# Reading a Binder Against a DUF3006 Domain, One Substitution at a Time

The target is a DUF3006 domain-containing protein from Eubacteriales. No binding measurement stands behind anything below: the structures and the effects of every substitution are computed.

Target sequence: MKNEQEYIILQIQEDDYGCEERPVGAKRTVFVRLKDAKENERMIRQEDDWLYEQGIDEGDLVVLTENHLYKKWKRGK

Starting design, an antibody Fv with a heavy chain (HC) and a light chain (LC), each numbered sequentially from 1: VH: QVQLQQSGAELMKPGASVKISCKATGYIFTNYDIAWVKQRPGHGLEWIGEIDISDGETNYNEKFKGKATFTADTSSNTAYMQLSSLTSEDSAVYYCARANRTTSIARYWGQGTTLTVSS VL: DIQMTQTTSSLSASLGDRVTISCRASQDVSKWLNWYQQKPDGTVKLLIYYAKELRSGVPSRFSGSGSGTDYSLTISNLEQEDIATYFCQQNNGLPLTFGGGTKLEIK

The predicted pose of the binder on its target:
Amino acid sequence: MKNEQEYIILQIQEDDYGCEERPVGAKRTVFVRLKDAKENERMIRQEDDWLYEQGIDEGDLVVLTENHLYKKWKRGK
Amino acid sequence: QVQLQQSGAELMKPGASVKISCKATGYIFTNYDIAWVKQRPGHGLEWIGEIDISDGETNYNEKFKGKATFTADTSSNTAYMQLSSLTSEDSAVYYCARANRTTSIARYWGQGTTLTVSS
Amino acid sequence: DIQMTQTTSSLSASLGDRVTISCRASQDVSKWLNWYQQKPDGTVKLLIYYAKELRSGVPSRFSGSGSGTDYSLTISNLEQEDIATYFCQQNNGLPLTFGGGTKLEIK
């Protein structure tokens, strides 16, 4: 069976952009630090609105598919 | 910004029922669970259970099945816990907490509601 | 049910000290172990989740360690504001269960 890579969200950090430095029309993004089951960490960029709409926050279990994070239930929900 | 505001202290007689409220602000209410926790003096913390706000599904600690009932009103962003057939063993501080749906990690907690059951 | 044991129910330390609070699970919880702080006024805050991960905004003098059944919370350089009761909690299985708590006082 094929399993998607699961991560726990460790931290969500503000993007380096200040308001004055953000390109016109760019959506606000944040950096998300992730950890997999083998204790490997990675950092990815996500749109802030995406995380808010999905209810994704620090301590969530997620999968990364086509550059977007999706919730993954720990207990099969 | 995230806030859970609980209803005030309650003084009740044995045999009665009580309903404690937990009003959520600062986040999308249907994206998280609400957990309920009991604290008696000298007994630490006990997880009563949680409710998935999106579909109303509940998970109760077996110890509290028949004692506690969870409901939620998405129009008012408020979760409720009803405790029935009160006894002195129900005297405690009760907390609600916002739990991550995927892991049940409780990042934000209400201020607590004190329930006293005495004759 | 998974029982969580904090054998030290209270401890006393001096400002600037380093303290370690232990937590043992009755079975493997696979790092699904959280630490909560309860201040004297009743306020409860998450400090650490997934055994070692510091919640954003929590001072770096707090750290978690452990695996399997044995976990600990370490507080370095104790400050007055660290007067509180500390609870471990497993979220590996239902029902979620807490340790009995360790009350920290500063002499």
């Amino acid at each position: 069976m094929k399993n998607e890579q699961e991560y726990i969200i460790l931290q969500i950090q503000e993007d380096d952009y200040g308001c004055e430095e953000r390109p016109v029309g760019a959506k606000r993004t944040v950096f998300v630090r992730l950890k997999d089951a083998k204790e490997n960490e990675r950092m990815i960029r996500q749109e802030d609105d995406w995380l808010y709409e999905q209810g994704i926050d620090e301590g969530d279990l997620v999968v990364l598919t086509e550059n977007h994070l999706y919730k993954k239930w720990k207990r099969g929900k | 910004q995230v806030q859970l505001q609980q209803s005030g202290a309650e003084l009740m007689k044995p045999g009665a029922s009580v309903k404690i409220s937990c009003k959520a602000t600062g986040y999308i209410f249907t994206n998280y669970d609400i957990a309920w926790v009991k604290q008696r003096p000298g007994h630490g913390l006990e997880w009563i259970g949680e409710i998935d706000i999106s579909d109303g599904e509940t998970n109760y600690n077996e110890k509290f099945k028949g004692k506690a009932t969870f409901t939620a009103d998405t129009s008012s962003n408020t979760a409720y816990m009803q405790l029935s057939s009160l006894t002195s063993e129900d005297s405690a501080v009760y907390y609600c907490a916002r739990a991550n749906r995927t892991t049940s990690i409780a990042r934000y907690w209400g201020q607590g509601t004190t329930l006293t059951v005495s004759s | 049910d998974i029982q969580m044991t904090q054998t030290t129910s209270s401890l006393s330390a001096s400002l600037g000290d380093r303290v370690t609070i232990s937590c043992r699970a009755s079975q493997d919880v696979s790092k699904w172990l959280n630490w909560y702080q309860q201040k004297p006024d009743g306020t409860v805050k998450l400090l650490i989740y997934y055994a070692k991960e510091l919640r954003s905004g929590v001072p770096s003098r707090f750290s978690g360690s452990g695996s399997g059944t044995d976990y600990s919370l370490t507080i370095s350089n104790l400050e007055q504001e660290d007067i509180a009761t500390y609870f471990c909690q497993q979220n590996n299985g239902l029902p979620l269960t807490f340790g009995g708590g360790t009350k920290l006082e500063i002499k």

## Step 1: HC S104M

What happens when a small polar residue in CDR-H3 becomes a long, greasy one? HC Ser104 has no steady contact with the target in the starting design, which is the best design so far. The substitution is S104M.

Prediction: the change is tolerated, with predicted affinity about the same, so the best design so far stays as it is. Met104 only grazes target Arg75. Elsewhere, HC Glu57 gains a modelled salt bridge with target Lys77. Ser104 had little to lose, which probably explains the small effect.

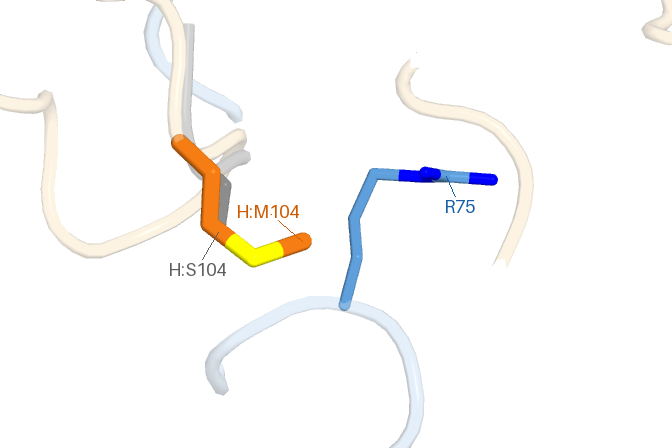
Close-up of HC S104M near target Arg75, with the old side chain in gray, the new one in orange and the target in blue. Here and below, any dashes link polar atoms that lie close in one sampled model; the discussion ignores those that don't recur across predictions.

## Step 2: HC R101K with LC Y50F

Can two conservative substitutions be made together? HC Arg101, in CDR-H3, sits close to target Lys71, a residue of like charge. LC Tyr50, in CDR-L2, packs against target Ile8. R101K keeps the positive charge, while Y50F keeps the ring and drops the hydroxyl.

Prediction: the pair is damaging, with a large loss of predicted affinity, and neither substitution is kept. The model finds no dependable position for either new side chain. Lys101 still brings positive charge towards Lys71, and Phe50 lacks a polar group, but this step cannot say which matters more.

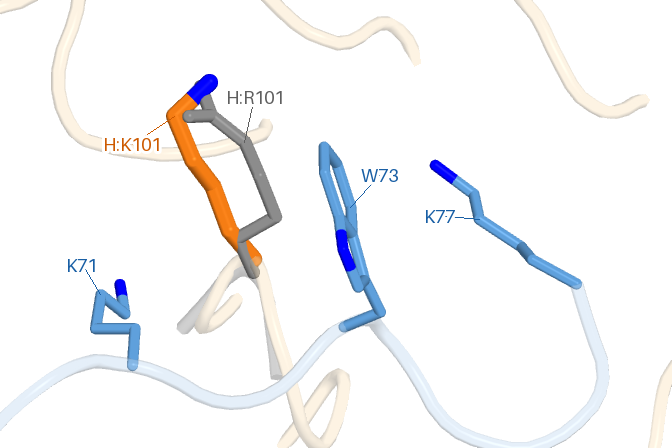
Close-up of HC R101K with target Lys71, Trp73 and Lys77.

## Step 3: LC Y49R

Could a charged residue replace a central aromatic one? LC Tyr49 is a framework residue next to CDR-L2. It packs on target Ile8, Leu10, Glu58 and Gly59, and its side chain hydrogen-bonds to the backbone of Ile9 and Leu10. The substitution is Y49R.

Prediction: predicted affinity falls steeply, and Tyr49 stays. Arg49 has no reliable placement in the model. The likely reason is the loss of the aromatic ring that covers this partly greasy surface.

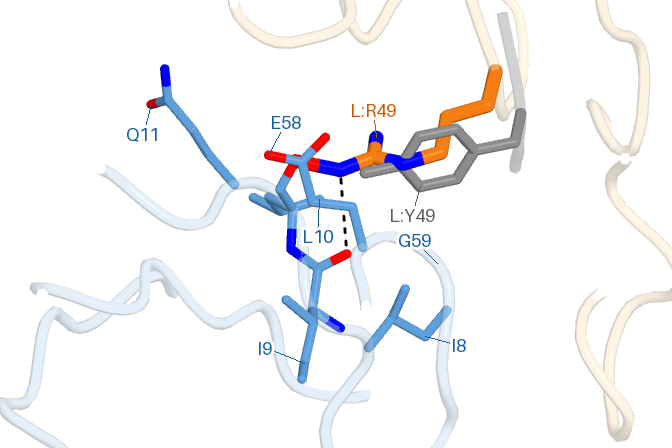
Close-up of LC Y49R with target Ile8, Ile9, Leu10, Gln11, Glu58 and Gly59.

## Step 4: LC Y50F

How much does a single hydroxyl matter? Y50F now stands alone, with HC Arg101 untouched. LC Tyr50 packs on target Ile8, and phenylalanine could in principle do the same.

Prediction: a plain loss, so Tyr50 remains in the best design so far. Phe50 is not placed with any certainty. The packing on Ile8 does not explain the result, but the missing hydroxyl is the only chemical difference and probably matters. Phe50 may therefore account for part of the fall in step 2, while Lys101 remains unjudged.

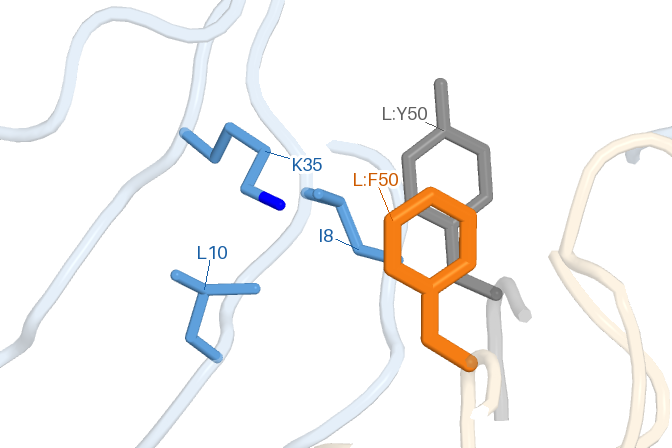
Close-up of LC Y50F with target Ile8, Leu10 and Lys35.

## Step 5: HC R101Q/T102I

What if two neighbours in CDR-H3 change at once? HC Arg101 lies near target Lys71, like charge beside like charge. The side chain of HC Thr102 hydrogen-bonds to Asp60 and to the backbone of Leu61, and it packs on Leu61, Lys71 and Lys72. R101Q removes a charge; T102I swaps a hydroxyl for a larger, greasy side chain.

Prediction: the modelled interaction gets much weaker, and both substitutions are dropped. Neither new side chain settles in the model. Isoleucine cannot make Thr102's hydrogen bonds, which is one plausible cause, but the two effects are not separated here.

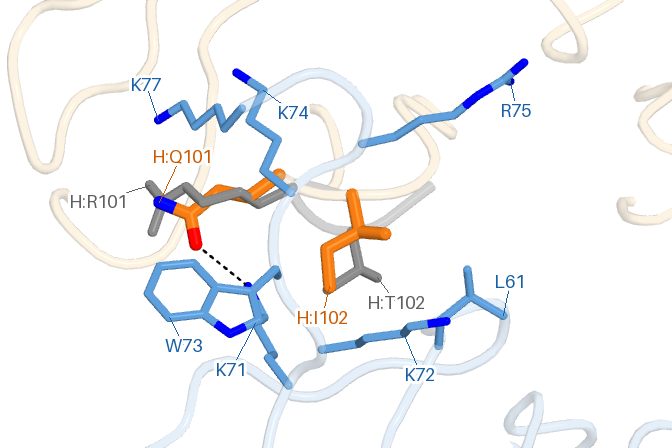
Close-up of HC R101Q/T102I with target Leu61, Lys71, Lys72, Trp73, Lys74, Arg75 and Lys77.

## Step 6: LC Y50N

Would a small polar side chain serve at LC position 50? Y50N replaces the aromatic ring that rests on target Ile8 with a short amide.

Prediction: a large loss of predicted affinity, and Tyr50 stays again. Asn50 has no trustworthy position in the model. Phenylalanine keeps the ring and loses less; asparagine gives up the ring and loses more. Taken together, the two results suggest that both the ring and the hydroxyl of tyrosine contribute.

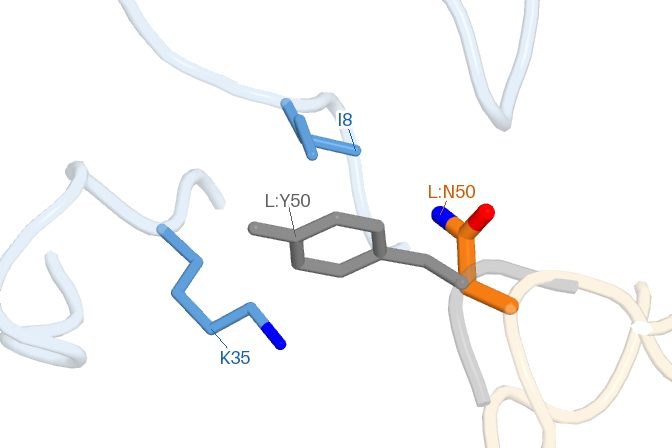
Close-up of LC Y50N with target Ile8 and Lys35.

## Step 7: LC Y49D

If arginine does not suit LC position 49, does the opposite charge? Y49D removes the ring that packs on target Ile8, Leu10, Glu58 and Gly59, along with the side-chain hydrogen bonds to the backbone of Ile9 and Leu10.

Prediction: this is damaging too, and by a large margin, so the best design so far is unchanged. The model leaves Asp49 without a clear placement. Since positive and negative replacements both fare badly, the shared loss of the aromatic ring is the likelier explanation.

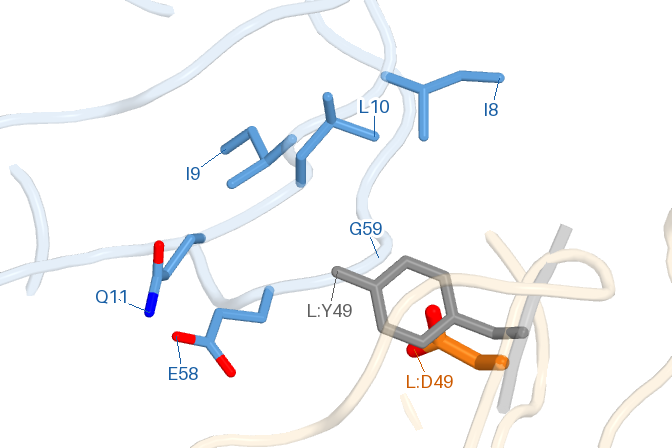
Close-up of LC Y49D with target Ile8, Ile9, Leu10, Gln11, Glu58 and Gly59.

## Step 8: HC T102E

With target Lys71 and Lys72 nearby, would an acid improve on HC Thr102? T102E replaces a small side chain that hydrogen-bonds to Asp60 and to the backbone of Leu61, while packing on Leu61 and both lysines.

Prediction: predicted affinity drops sharply, and Thr102 is retained. Glu102 is not confidently placed. Despite the lysines, glutamate is larger than threonine and brings negative charge towards Asp60, which probably costs more than it gains.

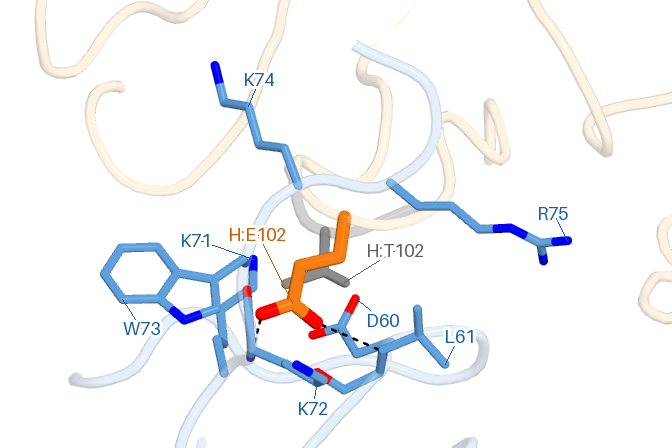
Close-up of HC T102E with target Asp60, Leu61, Lys71, Lys72, Trp73, Lys74 and Arg75.

## Step 9: HC T103Y with LC N92Q

Can both chains take a bigger side chain at once? HC Thr103, in CDR-H3, hydrogen-bonds through its side chain to the backbone of target Gly59 and packs on Asp60 and Leu61. LC Asn92, in CDR-L3, only brushes Arg75. The substitutions are T103Y and N92Q.

Prediction: a large loss, with neither substitution carried forward. Both new side chains lack a dependable position. Tyrosine's bulk at the closely packed position 103 is a reasonable suspect, but the pair does not isolate it.

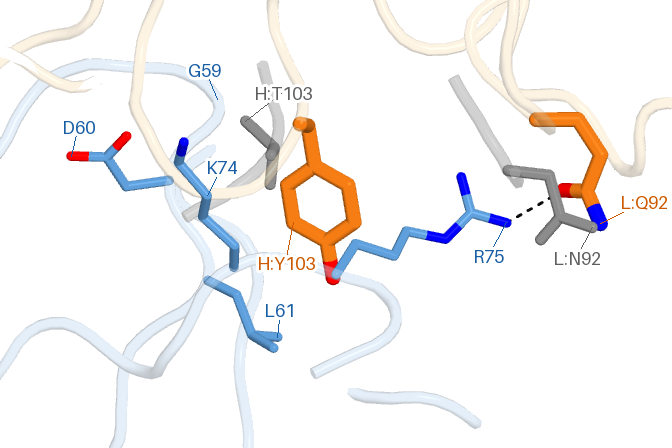
Close-up of HC T103Y and LC N92Q with target Gly59, Asp60, Leu61, Lys74 and Arg75.

## Step 10: LC K31W

Is a salt bridge at the edge of the light chain worth keeping? LC Lys31, in CDR-L1, forms one with target Glu39. K31W replaces the charge with a large aromatic ring.

Prediction: no real change in affinity, and the best design so far keeps Lys31. Trp31 makes only slight contact with Glu39. LC Leu94 now packs on target Lys77, but HC Arg107 loses its salt bridge with Asp57, and LC Asn91 loses a backbone hydrogen bond to Arg75. These gains and losses may roughly cancel.

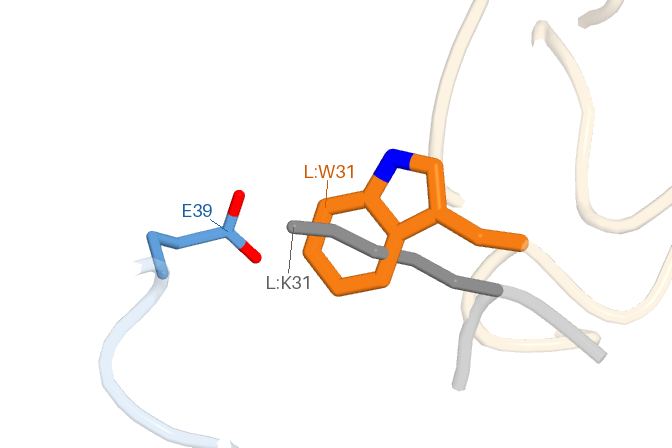
Close-up of LC K31W with target Glu39.

## Step 11: LC E53R

What does reversing the charge do in CDR-L2? LC Glu53 packs on target Leu10 and forms a salt bridge with Lys35. The substitution is E53R.

Prediction: strongly damaging, so Glu53 stays. The model offers no firm position for Arg53. The likely reason is simple: an attraction to Lys35 becomes a repulsion.

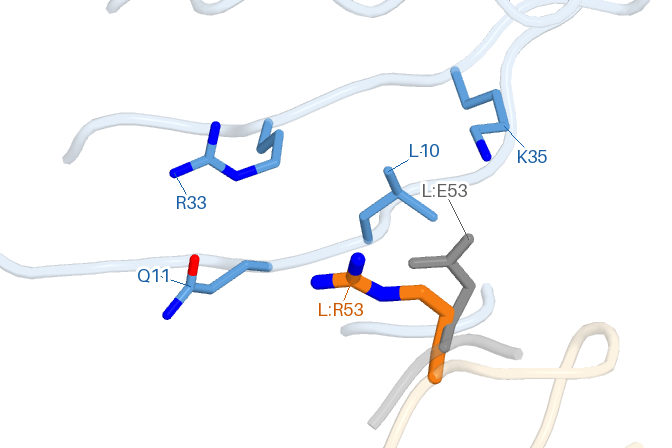
Close-up of LC E53R with target Leu10, Gln11, Arg33 and Lys35.

## Step 12: HC R107N

Can a residue with two salt bridges be replaced by a neutral one? HC Arg107, in CDR-H3, packs on target Asp57 and pairs with both Asp57 and Glu58. R107N removes the charge and shortens the side chain.

Prediction: a plain gain, and R107N is carried into the best design so far. Asn107 makes only light contact with Asp57, while HC Glu57 gains a salt bridge with Lys77. The contacts do not fully explain this, since the same new salt bridge accompanies no gain in step 1. Less positive charge facing a lysine-rich target may help.

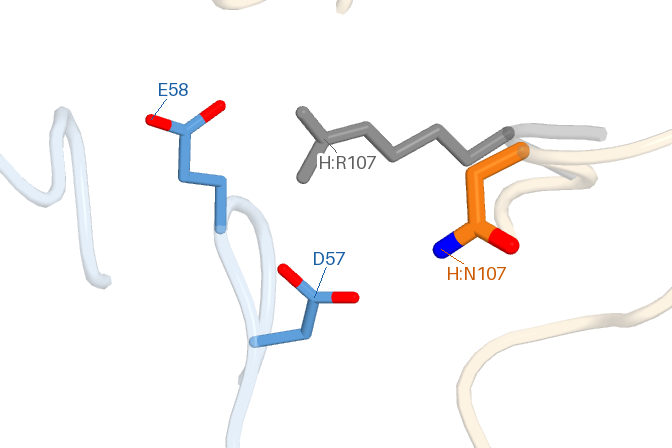
Close-up of HC R107N with target Asp57 and Glu58.

## Step 13: LC E53Y

Could an aromatic ring do the work of LC Glu53? In the best design so far, Glu53 packs on target Leu10 and forms a salt bridge with Arg33. E53Y keeps the chance to pack but gives up the charge.

Prediction: predicted affinity falls, though less severely than with arginine, and Glu53 remains. Tyr53 still packs on Leu10. Nearby, LC Leu54 loses its backbone hydrogen bond to Gln11, and LC Lys52 no longer sits close to Lys35. The missing negative charge probably outweighs the retained packing.

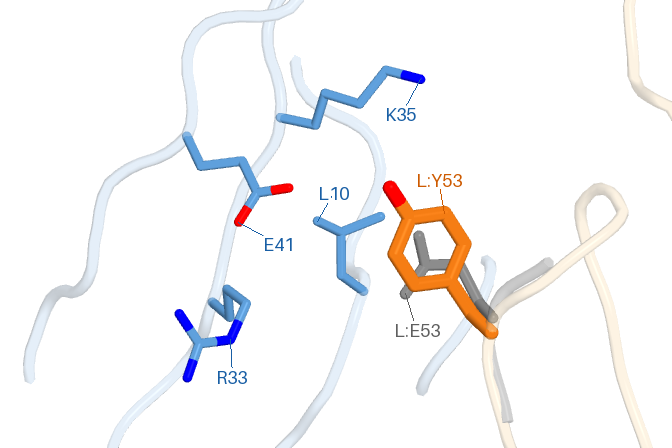
Close-up of LC E53Y with target Leu10, Arg33, Lys35 and Glu41.

## Step 14: HC Y32F with LC R55K

Do two mild substitutions on different chains add up to anything? HC Tyr32, in CDR-H1, packs on target Gly55. LC Arg55, in CDR-L2, barely reaches Glu58. Y32F drops a hydroxyl, and R55K keeps the charge.

Prediction: the pair is advantageous, a plain gain, and both substitutions join the best design so far. Their own contacts hardly change. Elsewhere, LC Tyr50 now packs on Lys35, LC Glu53 hydrogen-bonds to Gln11, and LC Lys52 moves out of range of Lys35. These shifts may contribute, but credit cannot be divided between the two substitutions.

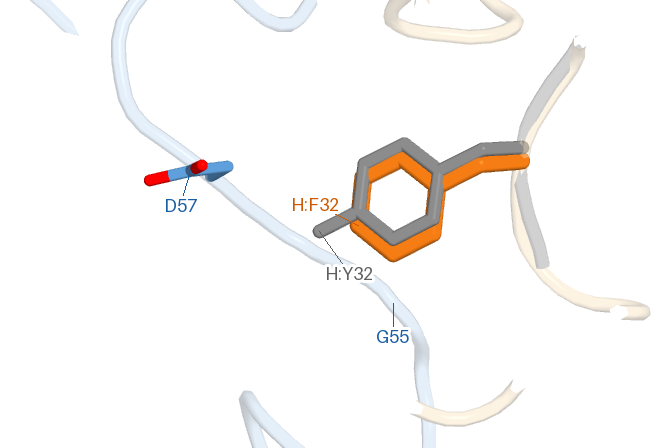
Close-up of HC Y32F with target Gly55 and Asp57.

## Step 15: HC R101Q

What does R101Q do without a change at position 102? HC Arg101 sits near target Lys71 with like charge, and its backbone hydrogen-bonds to Lys74.

Prediction: the modelled interaction gets plainly stronger, and R101Q enters the best design so far. Gln101 hydrogen-bonds to Lys71, although HC Thr102 loses its packing on Lys72. Replacing repulsion with a neutral polar contact is the likely benefit. This also casts suspicion on Ile102 in step 5, with the caution that the surrounding design has since changed.

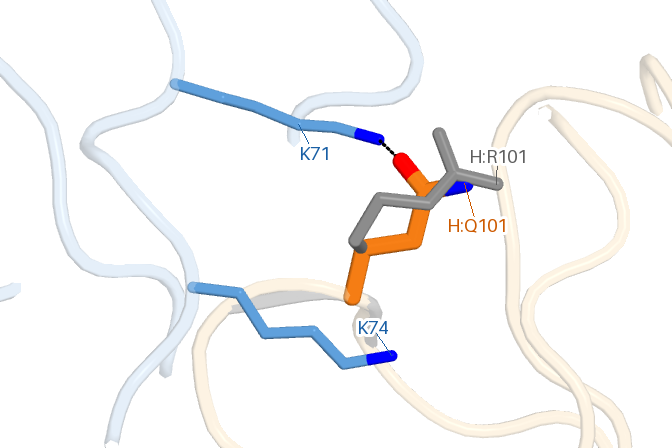
Close-up of HC R101Q with target Lys71 and Lys74.

## Step 16: HC T103Y

Does T103Y fare differently without the light-chain change? HC Thr103 hydrogen-bonds through its side chain to the backbone of target Gly59 and packs on Asp60, Leu61 and Arg75.

Prediction: a large loss, so Thr103 stays. Tyr103 packs on Leu61 and Arg75 but loses the Gly59 hydrogen bond and the contact with Asp60. New hydrogen bonds appear from HC Asn100 to Asp60, HC Asn107 to Asp57 and the backbone of LC Ser56 to Glu58. Against them, HC Asn100 loses its bond to the backbone of Glu58, and LC Trp32 its packing on Leu61. Tyrosine is probably too large here.

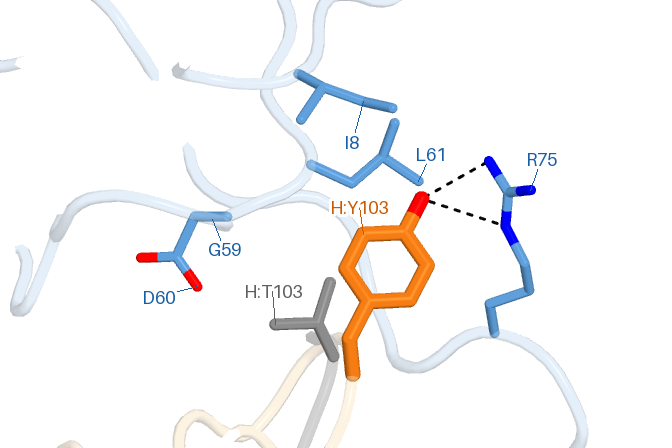
Close-up of HC T103Y with target Ile8, Gly59, Asp60, Leu61 and Arg75.

## The best design overall

The design reached at step 15 is the best overall, carrying HC Y32F/R101Q/R107N and LC R55K. Its predicted affinity is far better than that of the starting design, though its modelled interface is only moderately certain.

Final design: VH: QVQLQQSGAELMKPGASVKISCKATGYIFTNFDIAWVKQRPGHGLEWIGEIDISDGETNYNEKFKGKATFTADTSSNTAYMQLSSLTSEDSAVYYCARANQTTSIANYWGQGTTLTVSS VL: DIQMTQTTSSLSASLGDRVTISCRASQDVSKWLNWYQQKPDGTVKLLIYYAKELKSGVPSRFSGSGSGTDYSLTISNLEQEDIATYFCQQNNGLPLTFGGGTKLEIK

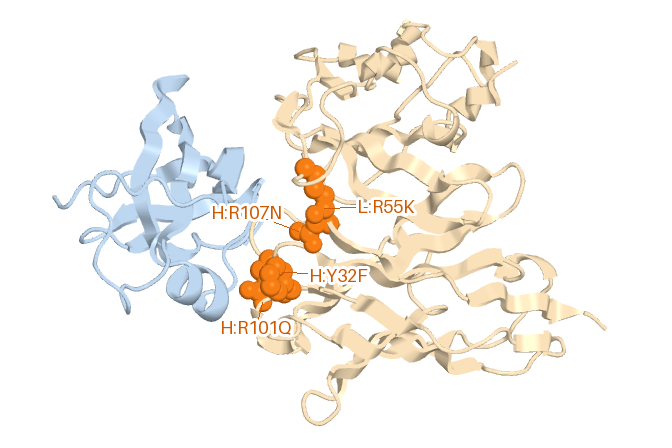
The whole final complex, with the target in pale blue, the binder in pale orange and the side chains that differ from the start as orange spheres.

## What this target wants from a binder

The predictions favor a binder that answers the target's lysines and arginines with acidic or neutral polar groups. LC Glu53 is the clearest tested case: tyrosine costs affinity there and arginine costs more. In the final model, HC Asp33, Glu50 and Asp52 form salt bridges with target Lys74, and HC Glu57 with Lys77; these were never varied, so their value is only inferred. At HC 101 and HC 107, neutral glutamine and asparagine are favored over arginine. Lysine at 101 was tried only alongside a harmful partner. Positive charge is not excluded everywhere, since HC Arg98 still pairs with Asp57.

Against the strand around Ile8 and Leu10, the predictions favor tyrosine at LC 49 and LC 50. Neither charge is accepted at 49. At 50, the ring and the hydroxyl both seem to count, and the final model shows Tyr50 hydrogen-bonding to Lys35.

Near Gly59, Asp60 and Leu61, small hydroxyl side chains are favored. Glutamate at HC 102 is damaging, and isoleucine probably is too, though it was tested only in a pair. Tyrosine at HC 103 does badly both paired and alone.

HC 104 and LC 31 are more forgiving, each accepting one large replacement without clear gain. HC Phe32 and LC Lys55 are worth keeping together, because their separate effects are unknown. Above all, avoid extra positive charge near the lysines, and avoid bulk where threonine fits closely.